# A helical minibinder on an eRF1 domain

A tryptophan, the only one in its chain, marks this site on an eRF1 domain-containing protein from flowering plants (Mesangiospermae). It sits on a helix that also carries acidic residues, a histidine and an asparagine, while strands and both ends of the chain complete the surface. The binder is a helical minibinder of 94 residues. All structures and outcomes here are computed, and none has been checked by experiment.

Target sequence: MKLVRRDLVPNGPGGVNIVPEEDDDMWHAYNLISAGDTVKAATVRKVIREMGSGERKSDRVRLKLEIKVEGTDYDKEGSVLRIRGKNVLENEHVKIGQFHTLVIEPHRPFLLKKV

Starting binder: SRRFAEAFYDIFDILKRRGRIGLDEVYRLLRKYGYSEEEARAIVSFARDAASSGKGRLSPEDFGRWLKEIAEKVKIDREEFQLAILMYLVLKSQ

The predicted pose of the binder on its target:
Amino acid sequence: MKLVRRDLVPNGPGGVNIVPEEDDDMWHAYNLISAGDTVKAATVRKVIREMGSGERKSDRVRLKLEIKVEGTDYDKEGSVLRIRGKNVLENEHVKIGQFHTLVIEPHRPFLLKKV
Amino acid sequence: SRRFAEAFYDIFDILKRRGRIGLDEVYRLLRKYGYSEEEARAIVSFARDAASSGKGRLSPEDFGRWLKEIAEKVKIDREEFQLAILMYLVLKSQ
């Protein structure tokens, strides 16, 4: 597991960038995250768009979500960590306060802010 | 808690400045933020035992299971457990 502190704002607590590298690192991450923390991660979402011809196509859009953690779930068999909470970072696809689940997989970085 | 968050982030500040951190430094850091001798020794001893206990052949997966088993047997504060996990992960990366 790679752990790197990031200074996000002057004189702020910052955060720790975490990169799980192996399956058991998901369990480690699960144990490091508590309710009330925030997690920021890049995710890929399907976005349906209408073509000029009227045809509909799905696109994969990469975006960053930041949530205030309400709960976590460790899926040992799938080697994933699901982090549930409300979005705290506005973007064109997700409003502030909207409930979301981040799925963290091996080799996918996330930013953890402890409280 | 404030002492927890300060200790948690200061470990990374030392790593950023020096590229490494030792258990003696962690002990002093914990004491600085108001952890008792007993608390600081428990956290550091747990990390030391994990790194040196003949577990050097264990995969990170097997070590993760071992940490979970210890946490279930020892009634420690959630924050103390998180500091111990952080210490293990830092020592493993060095």
């Amino acid at each position: 597991m790679k752990l790197v502190r990031r200074d996000l704002v002057p004189n702020g607590p910052g955060g720790v960038n975490i990169v799980p590298e192996e399956d058991d690192d998901m369990w480690h991450a699960y144990n490091l995250i508590s309710a009330g923390d925030t997690v920021k991660a890049a995710t890929v979402r399907k976005v349906i768009r209408e073509m000029g011809s009227g045809e509909r196509k799905s696109d994969r859009v990469r975006l960053k979500l930041e949530i205030k953690v309400e709960g976590t779930d460790y899926d040992k068999e799938g080697s994933v960590l699901r982090i549930r909470g409300k979005n705290v970072l506005e973007n064109e696809h997700v409003k502030i306060g909207q409930f979301h689940t981040l799925v963290i997989e091996p080799h996918r970085p996330f930013l953890l802010k402890k409280v | 808690s404030r002492r927890f968050a300060e200790a948690f982030y200061d470990i990374f500040d030392i790593l950023k400045r020096r590229g490494r951190i030792g258990l003696d430094e962690v002990y002093r850091l914990l004491r600085k933020y108001g952890y008792s001798e007993e608390e600081a020794r428990a956290i550091v001893s747990f990390a030391r035992d994990a790194a040196s206990s003949g577990k050097g052949r264990l995969s990170p997966e097997d070590f993760g299971r071992w940490l979970k088993e210890i946490a279930e047997k020892v009634k420690i504060d959630r924050e103390e457990f998180q500091l111990a996990i952080l210490m293990y992960l830092v020592l493993k990366s060095q």

In the starting model, binder helix 1 lies against the target's strands, helix 4 meets target Trp27, and helix 5 reaches target Met1, His28, Asn31 and Leu32. Each step makes replacements in the binder and is compared with the current lead, initially the starting design.

## The polar contacts of helices 1 and 5

In step 1, swap in tyrosine 9 to phenylalanine, lysine 68 to tryptophan and isoleucine 85 to methionine, and the binder is predicted to end up far weaker. Tyr9 lies against target Arg5, Pro13, Gly15, Val16 and Lys114, and hydrogen-bonds to the Lys114 backbone, which phenylalanine's side chain cannot do. Ile85 rests on target Leu32, while Lys68 has no regular partner. The variant cannot be placed reliably, so the missing hydroxyl is only one suspect.

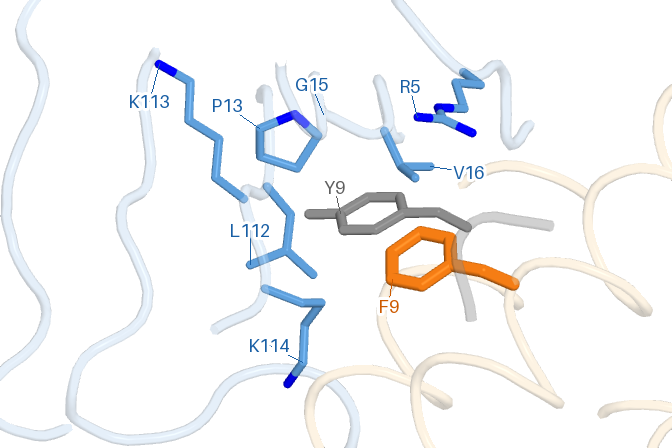
Tyrosine 9 to phenylalanine, overlaid on the earlier pose near target Arg5, Val16 and Lys114, with the old side chain gray, the new one orange and target residues blue. Here and below, any dashes link polar atoms that lie close in one sampled model; the text goes by what most predictions agree on, which may be fewer bonds.

With step 2's glutamate 61 to tyrosine, glutamine 82 to valine and lysine 92 to valine, the modelled binding is much worse. Of these, only Gln82 is well engaged, touching target Leu32 and hydrogen-bonding to Ser34, Lys114 and the Asn31 backbone. Valine lacks the amide for those bonds, a possible cause, though no dependable pose emerges to confirm it.

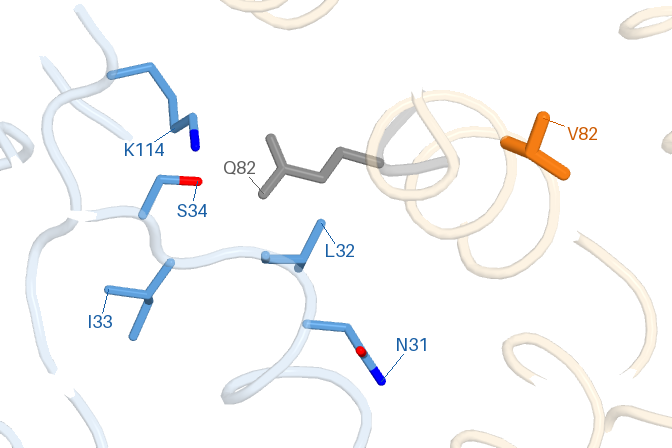
Glutamine 82 to valine, overlaid on the earlier pose beside target Asn31, Leu32, Ser34 and Lys114.

## The margins of the interface

Step 3 combines aspartate 10 to glutamine, glutamate 61 to arginine and lysine 68 to valine, and is predicted to be strongly unfavorable. None of the original residues holds a steady contact, yet the variant's placement becomes uncertain. The contacts offer no explanation.

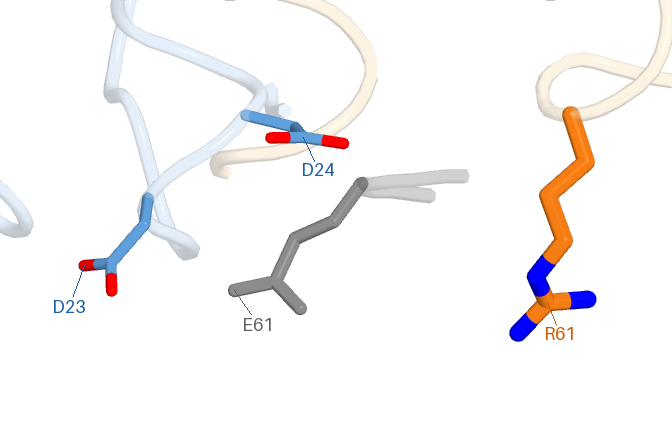
Glutamate 61 to arginine, overlaid on the earlier pose near target Asp23 and Asp24.

The step 4 variant, with aspartate 62 to arginine and arginine 78 to valine, is expected to associate far less readily than the current lead. Asp62 has no lasting contact, and Arg78 only brushes target Asn31, Ile33 and Ser34. Valine may suit that polar edge poorly, but without a credible pose this remains a guess.

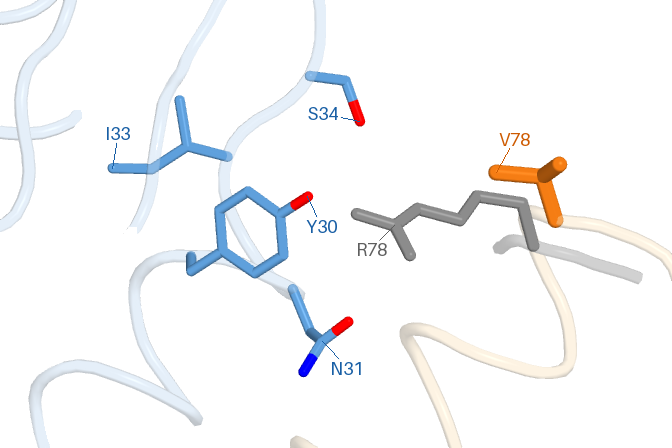
Arginine 78 to valine, with target Tyr30, Asn31, Ile33 and Ser34.

In step 5, glutamate 61 to proline, lysine 68 to leucine and leucine 86 to arginine sharply lower predicted binding. Only Leu86 touches the target, lightly, at Leu3 and Leu32. Arginine brings a charge toward those nonpolar residues, and proline can disturb a helix. Either might explain why the model finds no settled arrangement.

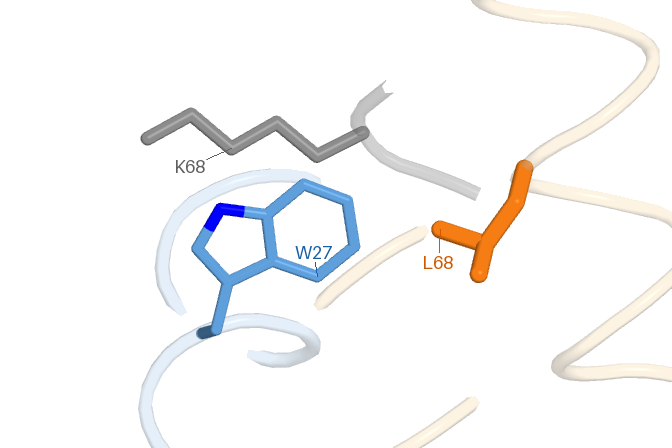
Lysine 68 to leucine, overlaid on the earlier pose near target Trp27.

Swap in lysine 16 to arginine and lysine 68 to glycine, as step 6 does, and the computed binding is far weaker. Neither lysine grips the target, and the variant has no reliable pose. Glycine could loosen helix 4, but the contacts do not account for the loss.

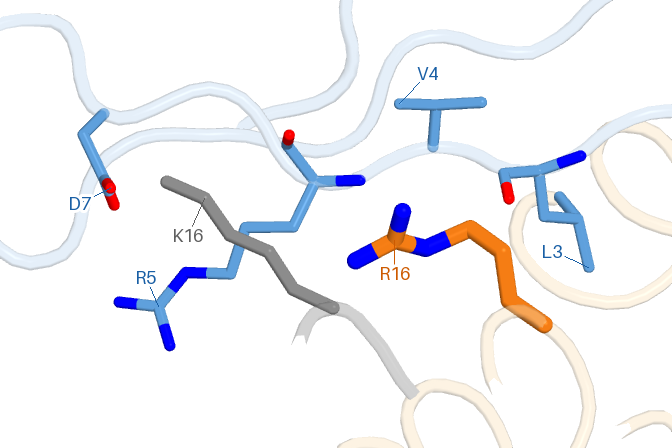
Lysine 16 to arginine, overlaid on the earlier pose near target Leu3, Arg5 and Asp7.

## Helix 4 and the tryptophan

With glutamate 61 to threonine, glycine 64 to phenylalanine and glutamine 82 to histidine in place, step 7 is predicted to bind much worse. Gly64 grazes target Trp27, where a ring might be crowded, and histidine may not reproduce the hydrogen bonds of Gln82. No trustworthy pose is available to separate these possibilities.

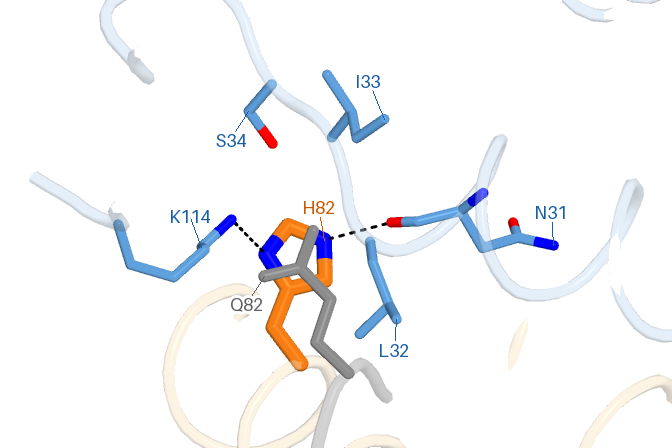
Glutamine 82 to histidine, beside target Asn31, Leu32, Ser34 and Lys114.

Step 8, glycine 64 to glutamate alone, is strongly favorable in the prediction and becomes the current lead. Glu64 touches target Trp27 as lightly as glycine does. The changes lie elsewhere: binder Ala5 gains target Lys114 and Val115, and Phe8 gains Val16, while Gln82 loses its Leu32 contact and Lys114 hydrogen bond. Glutamate favors a helix more than glycine and is less bulky than phenylalanine, so it may steady helix 4 without crowding the site.

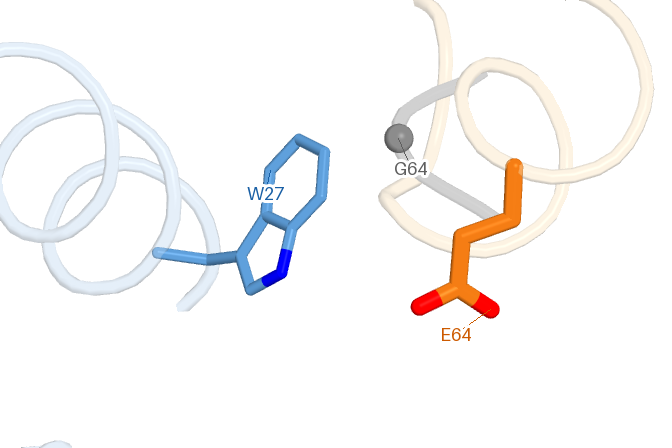
Glycine 64 to glutamate beside target Trp27, with the old binder overlaid on the new pose.

## The nonpolar contacts and their surroundings

Step 9 makes lysine 68 to arginine and leucine 89 to isoleucine, and the variant is expected to associate less readily. Position 68 remains without a steady partner. Leu89 spans target Met1, Leu3 and His28, whereas isoleucine, which branches closer to the backbone, misses Leu3. Binder Ala5 also loses its contacts and Pro60 leaves target Asp24, although Gln82 recovers its earlier partners. Altered shape at 89 is a plausible cause, but is not isolated.

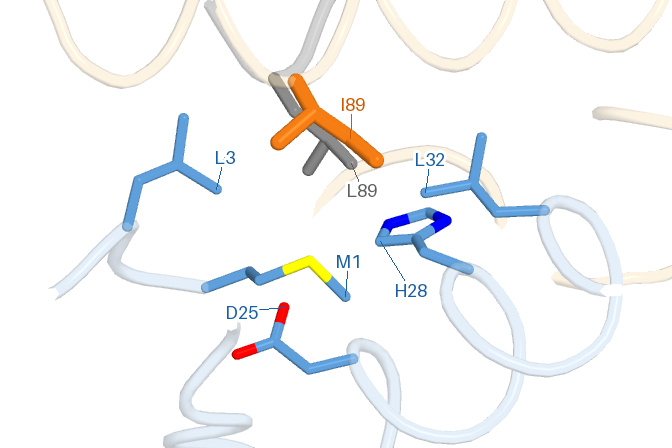
Leucine 89 to isoleucine, among target Met1, Leu3, His28 and Leu32.

In step 10, leucine 58 to alanine keeps predicted binding about level and is not retained. Both side chains merely skim target His28 from a binder loop. Binder Arg57 loses contact with target Glu22, and Gln82 gains packing against Asn31. The leucine's bulk appears dispensable.

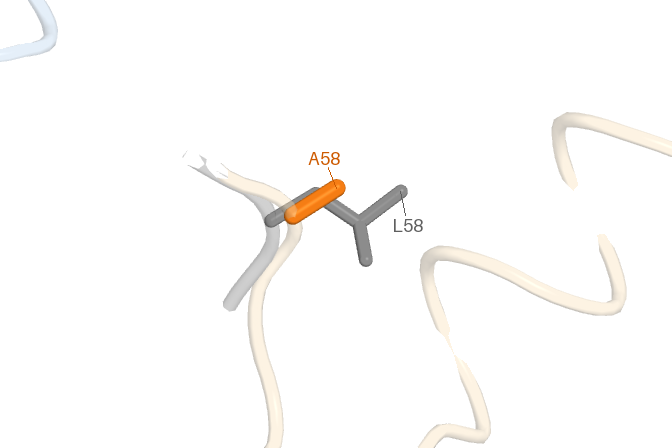
Leucine 58 to alanine, with no target residue near enough to show.

Swap in phenylalanine 8 to methionine at step 11, and the modelled binder is weaker. Methionine still meets target Val16 and Lys114, but binder Ala5 loses Lys114 and Val115, and Tyr9 loses Gly15. New contacts, including a backbone hydrogen bond from binder Ser1 to target Val115, do not compensate. The rigid ring probably seats helix 1 better than a flexible chain.

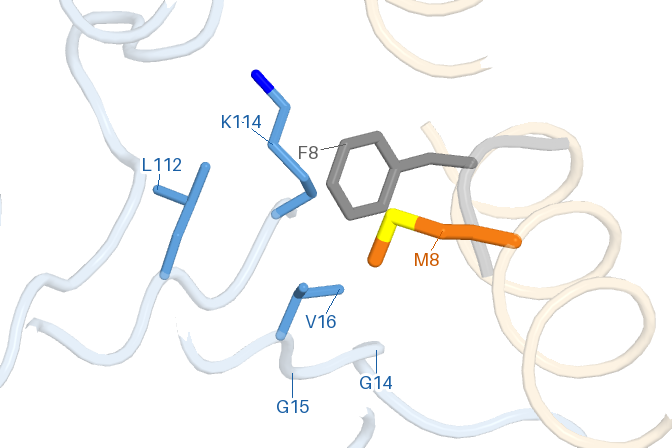
Phenylalanine 8 to methionine, near target Gly15, Val16 and Lys114.

With arginine 78 to lysine, glutamine 82 to leucine and leucine 86 to arginine, step 12 is predicted to bind far worse. In the current lead, Arg78 hydrogen-bonds to target Ser34 and the Ile33 backbone, and Gln82 to Ser34 and the Asn31 backbone. The replacements alter both polar groups and put a charge near target Leu3 and Leu32. The pose becomes indeterminate, and blame cannot be assigned.

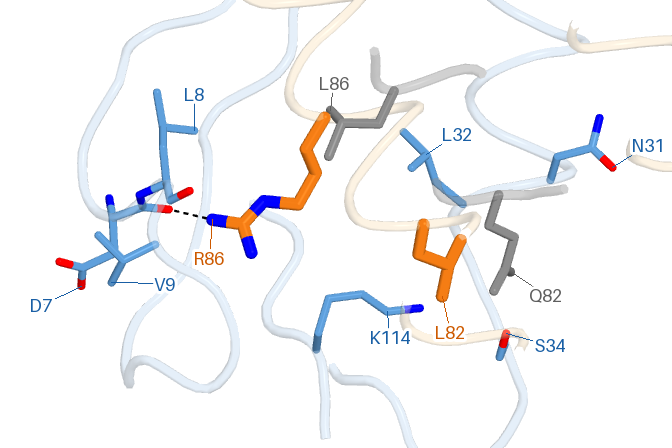
Glutamine 82 to leucine and leucine 86 to arginine, with target residues including Asn31, Leu32 and Ser34.

Step 13 pairs lysine 68 to arginine with glutamate 80 to valine, a favorable combination by prediction, and it becomes the current lead. Neither position holds the target before or after, and binder Glu61 loses a salt bridge to target Lys76. The contacts leave the gain unexplained. Arg68 also appears in the weaker step 9, so it is no guarantee of improvement.

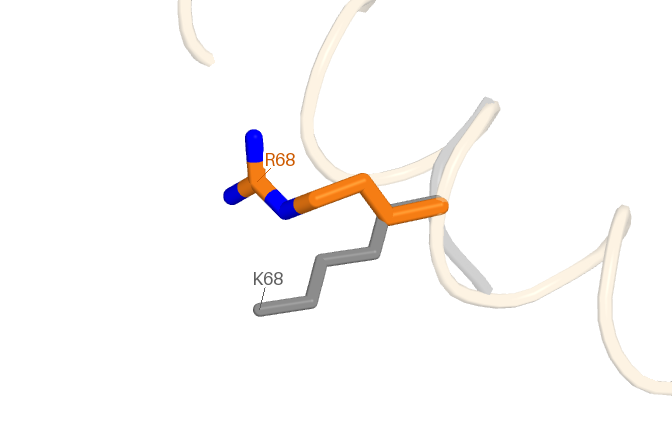
Lysine 68 to arginine, with no target residue within drawing range.

The step 14 variant, serine 1 to proline with leucine 86 to isoleucine, should associate about as readily as the current lead in the model, and is set aside. Proline gives up a faint contact with target Val115, while isoleucine sits more firmly on target Leu32. Binder Leu89 gains target Leu3, but Asp13 approaches the like-charged target Asp7. These small changes may cancel.

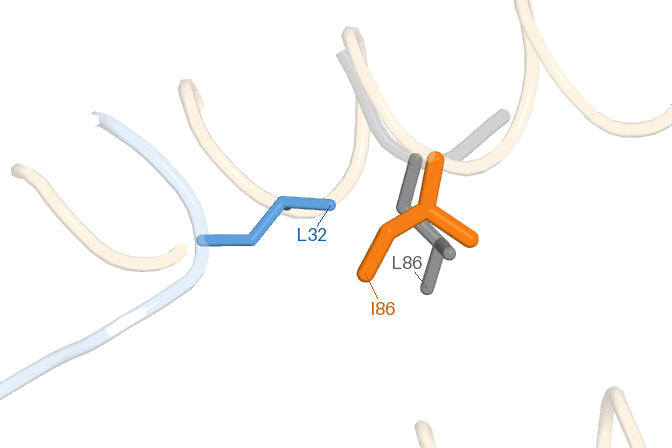
Leucine 86 to isoleucine, against target Leu32.

## The strand face and the acidic patch

In step 15, phenylalanine 8 to methionine and phenylalanine 12 to alanine greatly lower predicted binding. Phe12 covers target Leu3, Arg5 and Val16, but alanine reaches only Arg5. Met8 keeps target Val16 and loses Lys114, as does Tyr9. Met8 alone costs less in step 11, on an earlier lead, which suggests that uncovering the nonpolar patch adds to the damage.

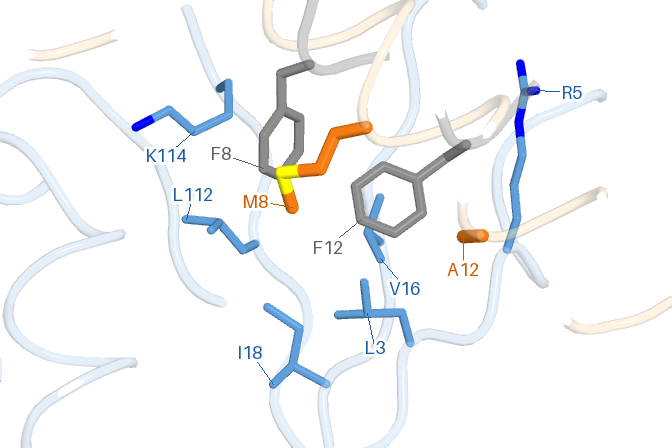
Phenylalanine 12 to alanine and phenylalanine 8 to methionine, facing target Leu3, Arg5, Val16 and Lys114.

Swap in phenylalanine 12 to leucine, leucine 58 to tyrosine and leucine 86 to valine at step 16, and the binder is predicted to be stronger, becoming the current lead. Leu12 preserves the contacts with target Leu3, Arg5 and Val16. Tyr58 has no steady partner, and Val86 only skims target Leu32. Binder Asp13 now packs against target Arg5, Lys16 hydrogen-bonds to the Arg5 backbone, and Arg57 pairs with target Asp24, while Gln82 releases Ser34 and Ile85 leaves Leu32. The smaller leucine may let helix 1 settle closer, though the credit belongs to the whole set.

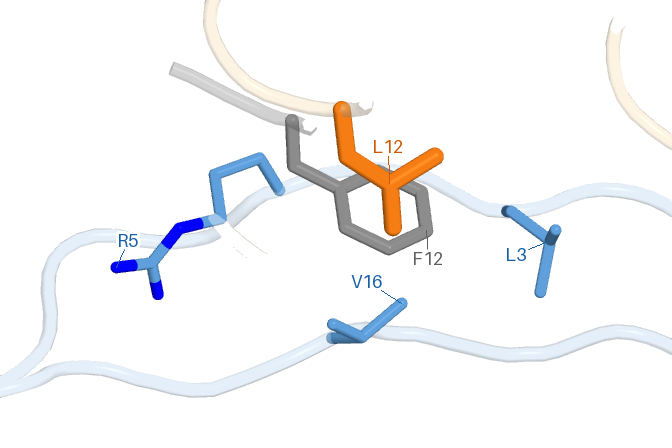
Phenylalanine 12 to leucine, over target Leu3, Arg5 and Val16.

With arginine 57 to lysine, step 17 is modelled to bind about the same and is not adopted. Both residues form salt bridges with target Glu22 and Asp24, so the positive charge seems to matter more than the group carrying it.

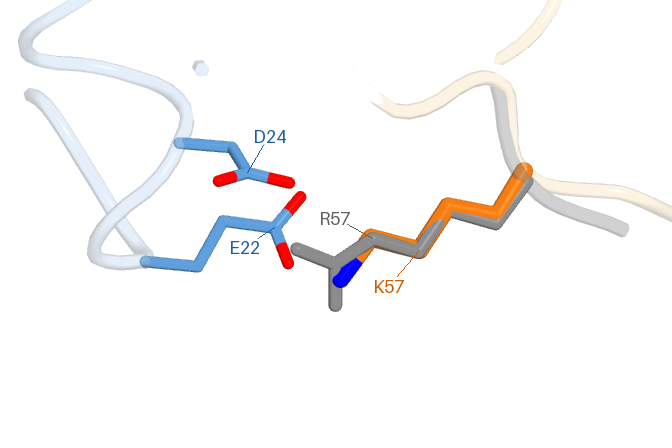
Arginine 57 to lysine, next to target Glu22 and Asp24.

## The assembled interface

The best design comes from step 16 and carries Leu12, Tyr58, Glu64, Arg68, Val80 and Val86. Its interface is confidently modelled, and it is predicted to bind far better than the starting design.

Final binder: SRRFAEAFYDILDILKRRGRIGLDEVYRLLRKYGYSEEEARAIVSFARDAASSGKGRYSPEDFERWLREIAEKVKIDREVFQLAIVMYLVLKSQ

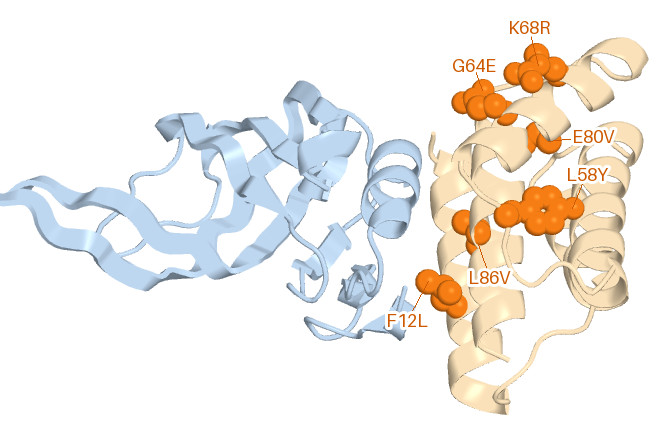
The whole final complex, with the target pale blue, the binder pale orange and side chains that differ from the start as orange spheres.

On the target's strands, the predictions favor phenylalanine at binder position 8 against Val16 and Lys114, and a substantial nonpolar residue, leucine or phenylalanine, at 12 over Leu3, Arg5 and Val16. Binder Tyr9 supplies a ring and a hydrogen bond to the Lys114 backbone, while Asp13 and Lys16 hold target Arg5.

Along the target's helix, binder Pro60, Phe63, Phe81 and Ile85 surround Trp27, and Leu89 covers Met1, Leu3 and His28. Binder Gln82 bonds to the Asn31 backbone, and every variant replacing it fares badly, although always with other changes. The acidic patch at target Glu22 and Asp24 accepts arginine or lysine at 57, with binder Lys92 also pairing with Glu22. At position 64, the predictions strongly prefer glutamate to glycine.

The clearest things to avoid are methionine at 8 and a return to glycine at 64. Alanine at 12, arginine at 86 and isoleucine at 89 are suspect on the evidence of combined replacements. Positions with little target contact also deserve care, since changes there accompany large shifts in predicted binding in both directions.